The target is a bacterial Xaa-Pro dipeptidyl-peptidase C-terminal domain-containing protein.

Target sequence: MYFTMGLNKWQSSDTWPPKGATPTTYFLSSAGNANTLDGDGALVLAAPAADHPDAFTYDPEHPVTSYGGNVCCTGNAITGGAFDQRKMEARPDILVYTSEPFATGTEVSGPIVPTLYVSSDAKDTDVTVKVIDVYPDGRAYNLDESIQRMRYRDGYDKPLAWMEPGKVYKVTLQPLTTSNYFAAGHRLRIEVSSSNFPRFDRNLNTGGRNYDEAAGIIAHNVIHHSAQYPSQITITVVR

Starting minibinder: SYEEQIKYVRRQISRILEVKDPEERRRLFDELQQFFQEHRKEKQFHTEQFKQFIQPFNYLQFLFLQ

Computed backbone of the complex, before any changes:
């Protein structure tokens, strides 16, 4: 049994995701200005032809702080929860990609899989994703979040995988999960950044042992989206 | 047992949806939050299955308390 937010009821299924659920893929798109809510980031149904990459500066001394999250009861760090993310979406180190409104009510129940094409001038950095239900009035409520530390992008049982400046790397993050009904007029949104602290530990970007080091370096991180670099998010739709 | 804990969580979520009195609803939220706090260090409450209960709990707090 699983609870579907928006429908506000328990539903039964012998499997997860539910039987008959199918993947739907959205591609990241912009003209290079997806920073903040006021930017031009979009989620679209076809990969853009040309790359207009979105850049942001990740400073470990001024990380994106956690505001809610799919957690409970973590002591005095932050309160978990669903909160309007527009407060955080004013930050220039958060890329914001929003879909067109759903024309009909759409149940999303199952994994949400981000695959991103990333470059950085740092040897190692983190990529974070937050998935959001946007109401017709603009309220932007977080559903779940994920992270990938780039040195571990090949798996925790594999050799460390360092980044080279200017090289673009494909990374698939650990799946997010939800069961949420996007009513007609709601929108799908994702936020892409490099921190969500203290929900996830900060990367100091040095390639060293993060808790052993006193200082980090600033990373200049870039998200690519084109036919060559089809950054995307796959959601699980129940019909 | 873990099964009994899951049944309790499902029941409490359902009760939060059903009650009409805001004071009683607040008590139910407090009871369920206390339950999560008391069990936060147990391994079964960090599984992906248990995350599926935290998400609705957080959503219902937004729905009814904001």
């Amino acid at each position: 049994m699983y609870f579907t937010m928006g429908l506000n009821k328990w539903q039964s299924s012998d499997t997860w995701p539910p039987k008959g659920a199918t993947p739907t893929t959205y591609f990241l798109s912009s003209a290079g200005n997806a920073n903040t809510l006021d930017g031009d980031g979009a989620l679209v149904l076809a990969a853009p032809a040309a790359d207009h990459p979105d850049a942001f500066t990740y400073d470990p001394e001024h990380p994106v702080t956690s505001y809610g999250g799919n957690v409970c009861c973590t002591g005095n760090a932050i309160t978990g929860g669903a909160f309007d993310q527009r407060k955080m979406e004013a930050r220039p180190d958060i890329l914001v990609y929003t879909s067109e409104p759903f024309a009909t009510g759409t149940e999303v129940s199952g994994p949400i899989v981000p695959t991103l094409y990333v470059s950085s001038d740092a040897k190692d950095t983190d990529v974070t994703v937050k998935v959001i239900d946007v109401y017709p009035d603009g309220r932007a409520y977080n559903l779940d979040e994920s992270i990938q530390r780039m040195r571990y992008r090949d798996g925790y049982d594999k050799p460390l995988a360092w980044m080279e400046p200017g090289k673009v790397y494909k990374v698939t993050l650990q799946p997010l999960t939800t069961s949420n009904y996007f009513a007609a007029g709601h929108r799908l949104r994702i936020e892409v950044s490099s921190s969500n602290f203290p929900r996830f530990d900060r990367n100091l970007n040095t390639g060293g042992r993060n808790y052993d080091e006193a200082a980090g370096i600033i990373a200049h991180n870039v998200i690519h989206h084109s036919a060559q670099y089809p950054s995307q998010i796959t959601i699980t739709v129940v019909r | 047992s873990y099964e009994e804990q899951i049944k309790y969580v499902r029941r409490q979520i359902s009760r939060i949806l059903e009650v009409k009195d805001p004071e009683e609803r607040r008590r139910l939220f407090d009871e369920l939050q206390q339950f999560f706090q008391e069990h936060r260090k147990e391994k079964q409450f960090h599984t992906e299955q248990f995350k599926q209960f935290i998400q609705p709990f957080n959503y219902l707090q937004f729905l009814f308390l904001q």

Every structure and binding outcome described here is computed rather than measured.

The first design, R10E/L17F/Q33I, seemingly has lower predicted affinity than the starting binder, which remains our reference. Binder Glu10 lies against target Trp10 as arginine did, but Phe17 loses leucine's contact with target Phe3. Poorer packing may contribute, though no substitution is tested alone.

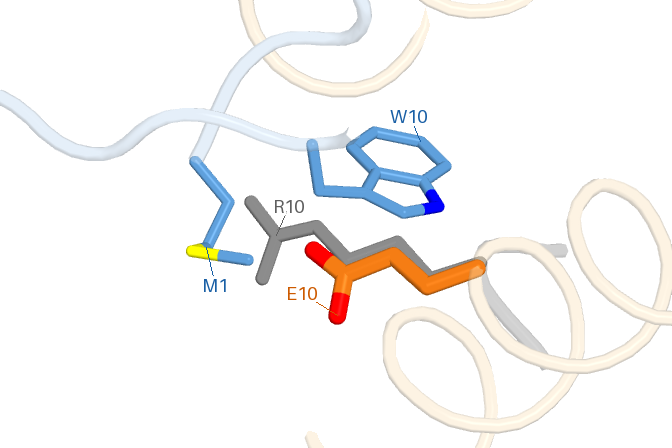
R10E beside target Met1 and Trp10, with the old side chain gray, the new one orange and target residues blue. Each close-up shows one of several predicted models, with close polar atoms joined by dashes; the text goes by what most predictions agree on, which may be fewer bonds.

The modeled complex suggests that Q33R/F62T tightens binding. Binder Thr62 keeps phenylalanine's contact with target Tyr141 and adds a hydrogen bond to the target's Ala82 backbone, while position 33 still only grazes target Cys73. The new hydroxyl is a plausible source of the gain. Both substitutions carry forward into the reference.

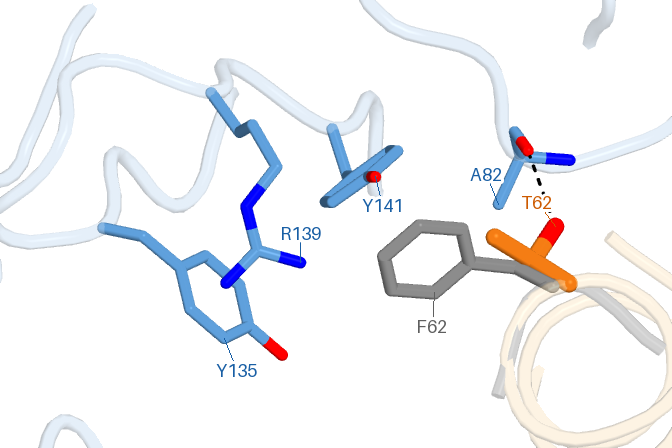
F62T among target Ala82, Tyr135, Arg139 and Tyr141.

The model says Q55N/N58F greatly weakens the interface. Binder Gln55 hydrogen-bonds to target Thr178 and the backbone of Leu143 and Thr177; the shorter asparagine bonds to target Asn70 instead. Binder Phe58 adds packing but gives up asparagine's bonds to the target backbone at Gly69 and Val71. Either loss could be costly.

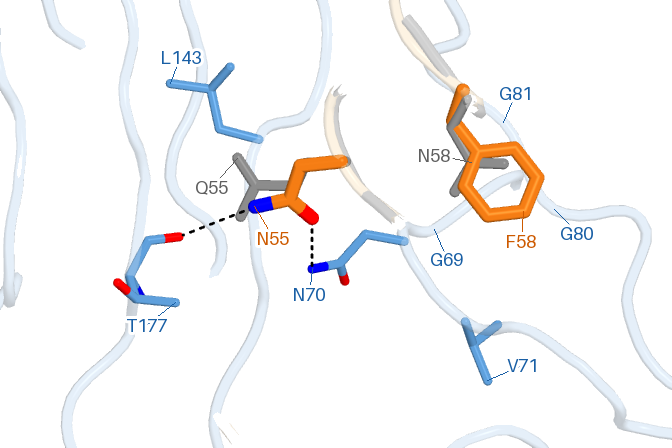
Q55N/N58F with target Gly69, Asn70, Val71, Leu143 and Thr177.

With I13M/N58S, predicted affinity falls far below the reference's. Binder Met13 keeps target Trp10 but loses Phe3. Binder Ser58 still touches target Gly81 but, although polar, appears too short to reproduce asparagine's bonds to the backbone.

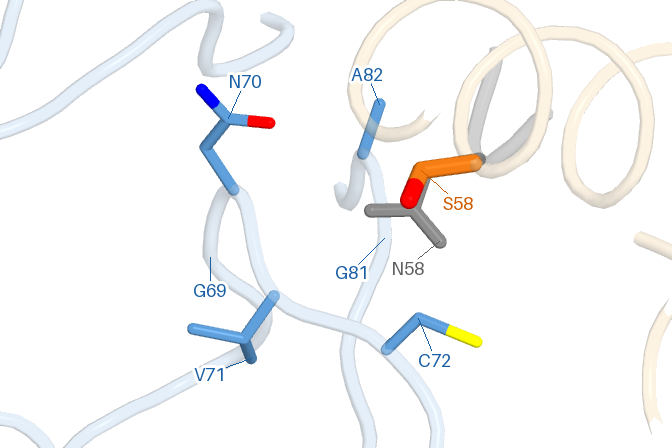
N58S near target Gly69, Val71 and Gly81.

Modeling suggests that E48L/Q52M/T62R leaves binding about the same. Binder Leu48 settles against target Trp16, and Met52 extends to target Thr177 and Thr178. Binder Arg62 trades threonine's backbone bond for one to target Tyr135, but approaches the target's similarly charged Arg139. Gains and costs may cancel, and the reference stands.

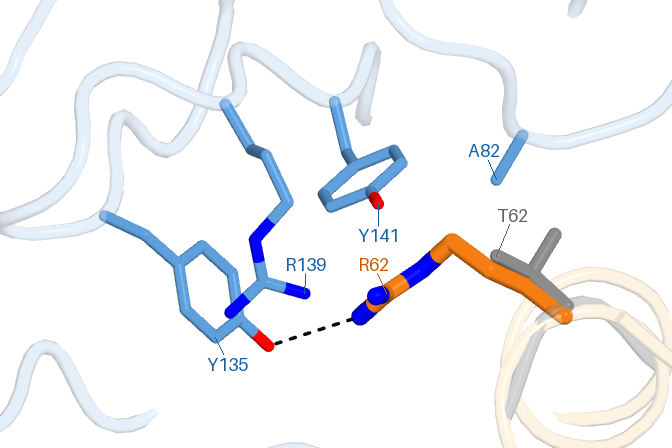
T62R with target Ala82, Tyr135, Arg139 and Tyr141.

According to the model, P56V/Q61K/T62R strengthens the interface. Binder Arg62 again bonds to target Tyr135, now also lying against it, while Lys61 merely brushes target Gly80. Binder Val56 meets target Phe3 as proline did, but supplies the backbone NH that proline lacks, which may steady the third helix. This design becomes the reference.

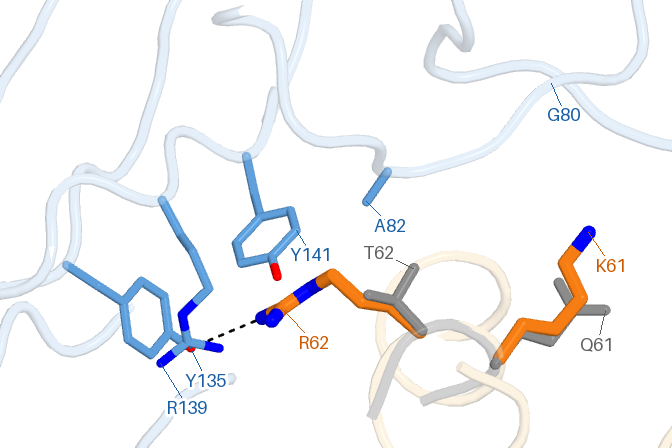
Q61K/T62R near target Gly80, Ala82, Tyr135 and Tyr141.

For V56P/R62F, computed affinity is much lower than the reference's. Binder Pro56 still touches target Phe3, and Phe62 rests against target Tyr135 and Tyr141 without arginine's hydrogen bond or its contact with target Ala82. A less stable helix, the lost bond, or both could explain the drop.

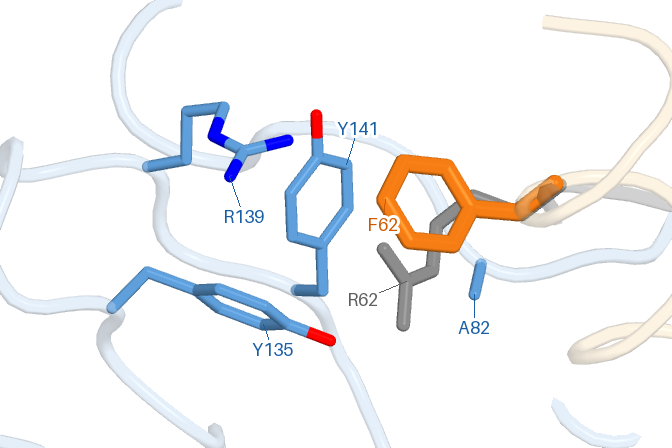
R62F beside target Ala82, Tyr135 and Tyr141.

The modeled complex indicates that S14W/Q55Y loosens binding severely. Binder Trp14 replaces serine's hydrogen bond to target Trp10 with packing. Binder Tyr55 bonds to target Glu145, abandoning glutamine's bonds to Leu143, Thr177 and Thr178. Its ring probably cannot fit where the slender amide sits.

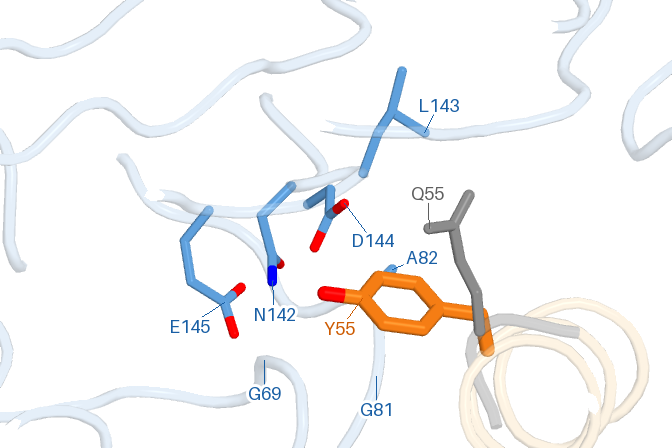
Q55Y among target Gly69, Leu143, Asp144 and Glu145.

The model finds that Q52L/V56A leaves the interface about as strong, so neither substitution is kept. Binder Leu52 retains target Trp16 and gains Thr177 and Thr178, while Ala56 still reaches target Phe3. Valine itself therefore seems unnecessary at position 56.

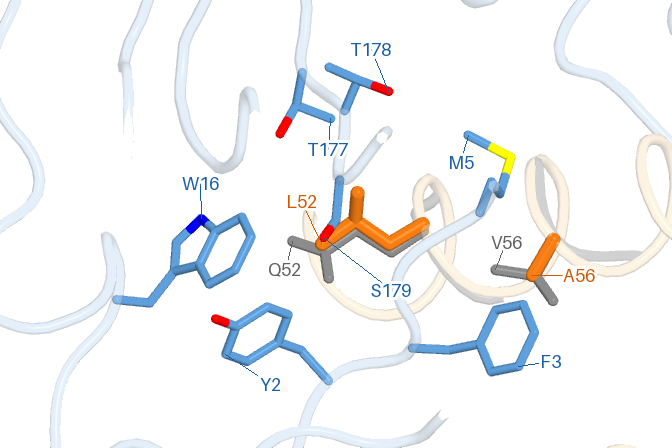
Q52L/V56A with target Phe3, Trp16, Thr177 and Thr178.

The F36I/K51T/Q55H design has lower expected affinity than the reference. Binder Ile36 preserves the packing against target Cys72 and Cys73, but Thr51 forfeits lysine's salt bridge to target Asp144. Binder His55 bonds to target Asn70 in place of the partners of glutamine's side chain. These polar losses are the likelier causes.

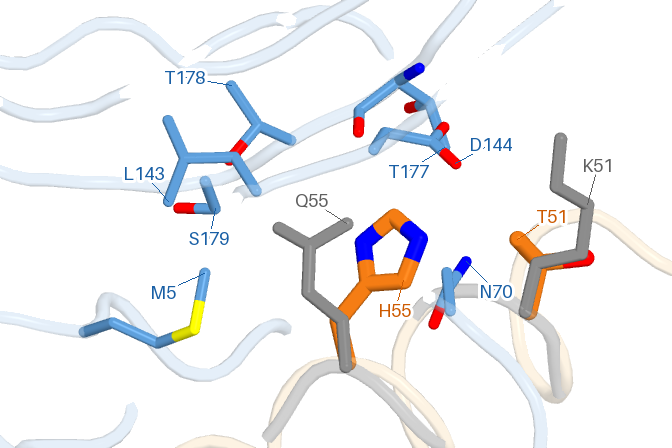
K51T/Q55H near target Asn70, Leu143, Asp144 and Thr177.

In the modeled complex, K51R/Y59N/R62Y loosens binding sharply. Binder Arg51 keeps the salt bridge and adds a bond to the target's Pro175 backbone, so the trouble probably lies elsewhere. The shorter Asn59 of the binder loses tyrosine's contacts with target Gly6 and Asn8, and binder Tyr62 bonds to target Tyr141 while leaving Ala82 and Tyr135.

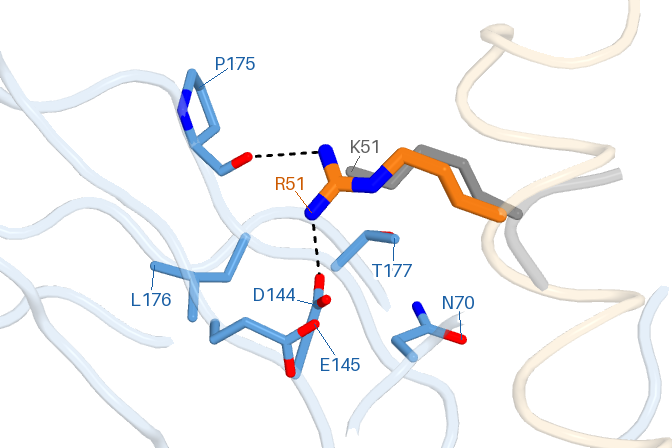
K51R with target Asn70, Asp144, Pro175 and Thr177.

The model says E48M/Q55R/L63M weakens the interface. Binder Arg55 keeps glutamine's bonds to the target backbone and pairs with target Asp144, but loses the bond to Thr178. Binder Met48 drops glutamate's bonds to target Trp16 and Thr177. Apparently the new salt bridge, even with binder Met63 settling on target Asn8, does not compensate.

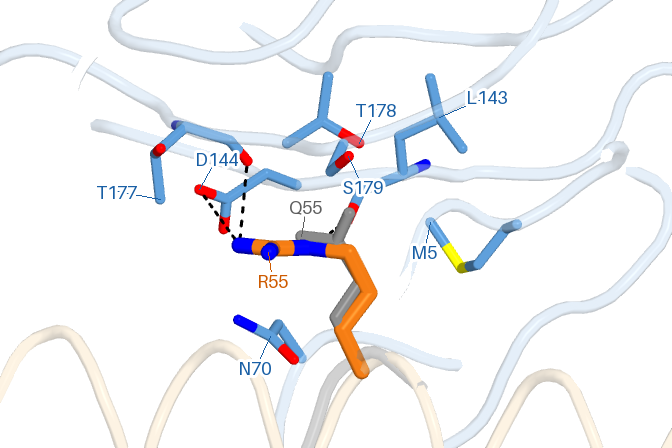
Q55R among target Leu143, Asp144, Thr177 and Thr178.

With F36S/R40F/R62K, predicted affinity is lower than the reference's. The binder's small Ser36 loses target Cys72, and Phe40, in a binder loop, finds no lasting partner. Binder Lys62 keeps the hydrogen bond to target Tyr135 but not the packing against it. Thinner packing at both sites may be responsible.

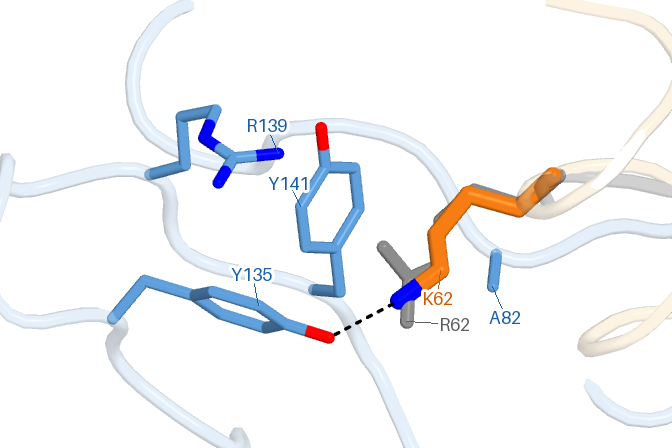
R62K beside target Ala82, Tyr135 and Tyr141.

The modeled complex suggests that R10E/Q52R/Y59F hardly changes binding, and the reference stays. Binder Glu10 loses a bond to the target's Met1 backbone, while Arg52 adds contact with target Thr177. Binder Phe59 still lies on target Met5 and Asn8 without tyrosine's hydrogen bonds, suggesting that the ring matters more than the hydroxyl.

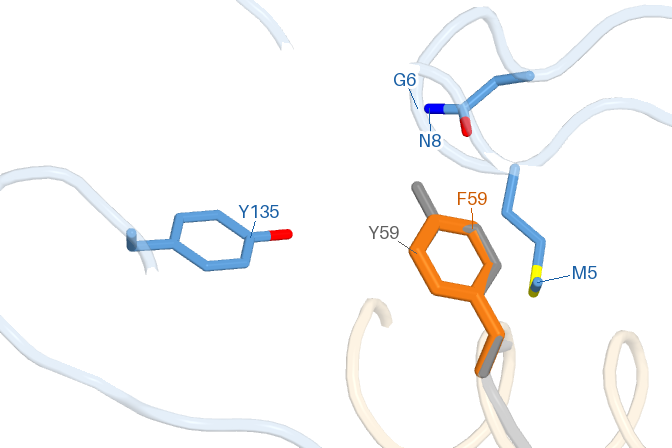
Y59F with target Met5, Gly6 and Asn8.

By the model's account, R10W/L17E/R62K greatly weakens the interface. The binder cannot be placed reliably, so no new contacts can explain the result. One possibility is that a charged glutamate is unwelcome where binder Leu17 covers the nonpolar ring of target Phe3.

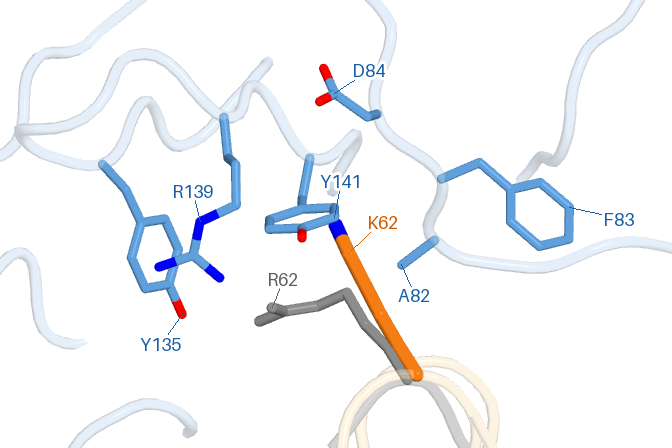
R62K near target Ala82, Tyr135 and Tyr141, with the variant laid onto the reference's pose.

For I13V/R62M, computed affinity roughly matches the reference's, and neither substitution is adopted. Binder Val13 keeps isoleucine's contacts with target Phe3 and Trp10. Binder Met62 retains target Ala82 and Tyr141, shedding both the bond to Tyr135 and the likely repulsion from Arg139. Positive charge seems optional here.

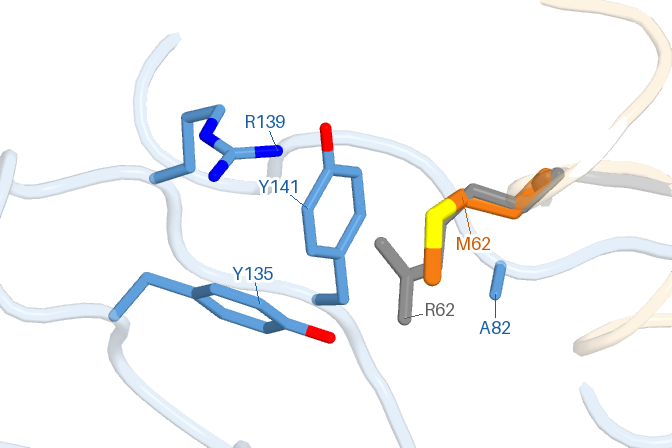
R62M among target Ala82, Tyr135, Arg139 and Tyr141.

Modeling suggests that R33L/R40K leaves binding essentially unchanged. Binder position 33 remains at the fringe, while Lys40 gains packing and a backbone hydrogen bond at target Cys73. Losses elsewhere, including binder Phe57's contact with target Cys72, may offset this, and the reference is retained.

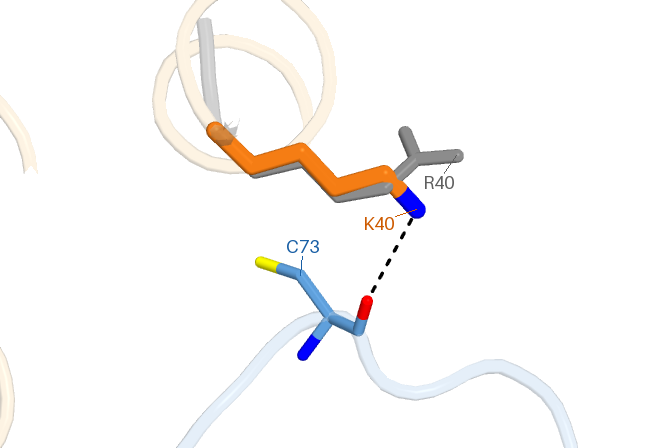
R40K beside target Cys73.

The best design overall is thus Q33R/P56V/Q61K/F62R relative to the start. It is predicted to bind far better than the starting binder, with a confidently modeled interface.

Final sequence: SYEEQIKYVRRQISRILEVKDPEERRRLFDELRQFFQEHRKEKQFHTEQFKQFIQVFNYLKRLFLQ

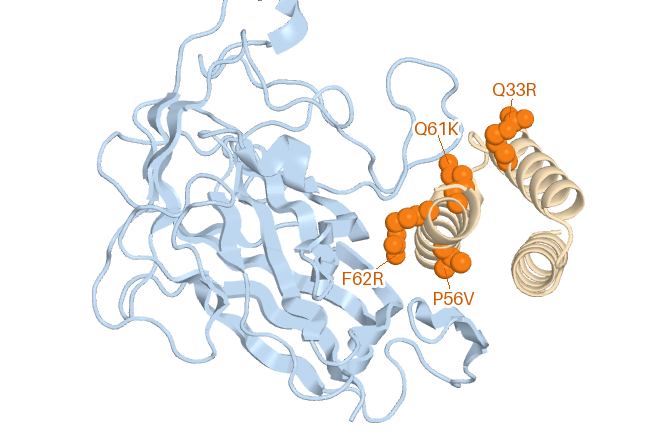
The final complex, with the target pale blue, the binder pale orange and side chains that differ from the start as orange spheres.

The predictions favor a binder whose third helix pairs well-placed polar groups with nonpolar packing. Its central features appear to be Gln55, bonding to target Leu143, Thr177 and Thr178, and Asn58, bonding to the target backbone at Gly69 and Val71. Every design replacing either fares worse, although always alongside other substitutions. Around them, the favored binder has a positive residue at 51 facing target Asp144, a small nonpolar residue at 56 on target Phe3, an aromatic ring at 59 over target Met5 and Asn8, and a flexible arginine or methionine at 62 against target Ala82 and Tyr141.

From the other helices, the predictions favor branched aliphatic residues at 13 and 17 covering target Phe3, and a sizable nonpolar residue at 36 against target Cys72. Binder positions 33 and 52 accept varied chemistry. The changes to avoid, as far as combined substitutions can show, are replacing the amides at 55 and 58, shrinking 59, and putting proline at 56 or an aromatic ring at 62.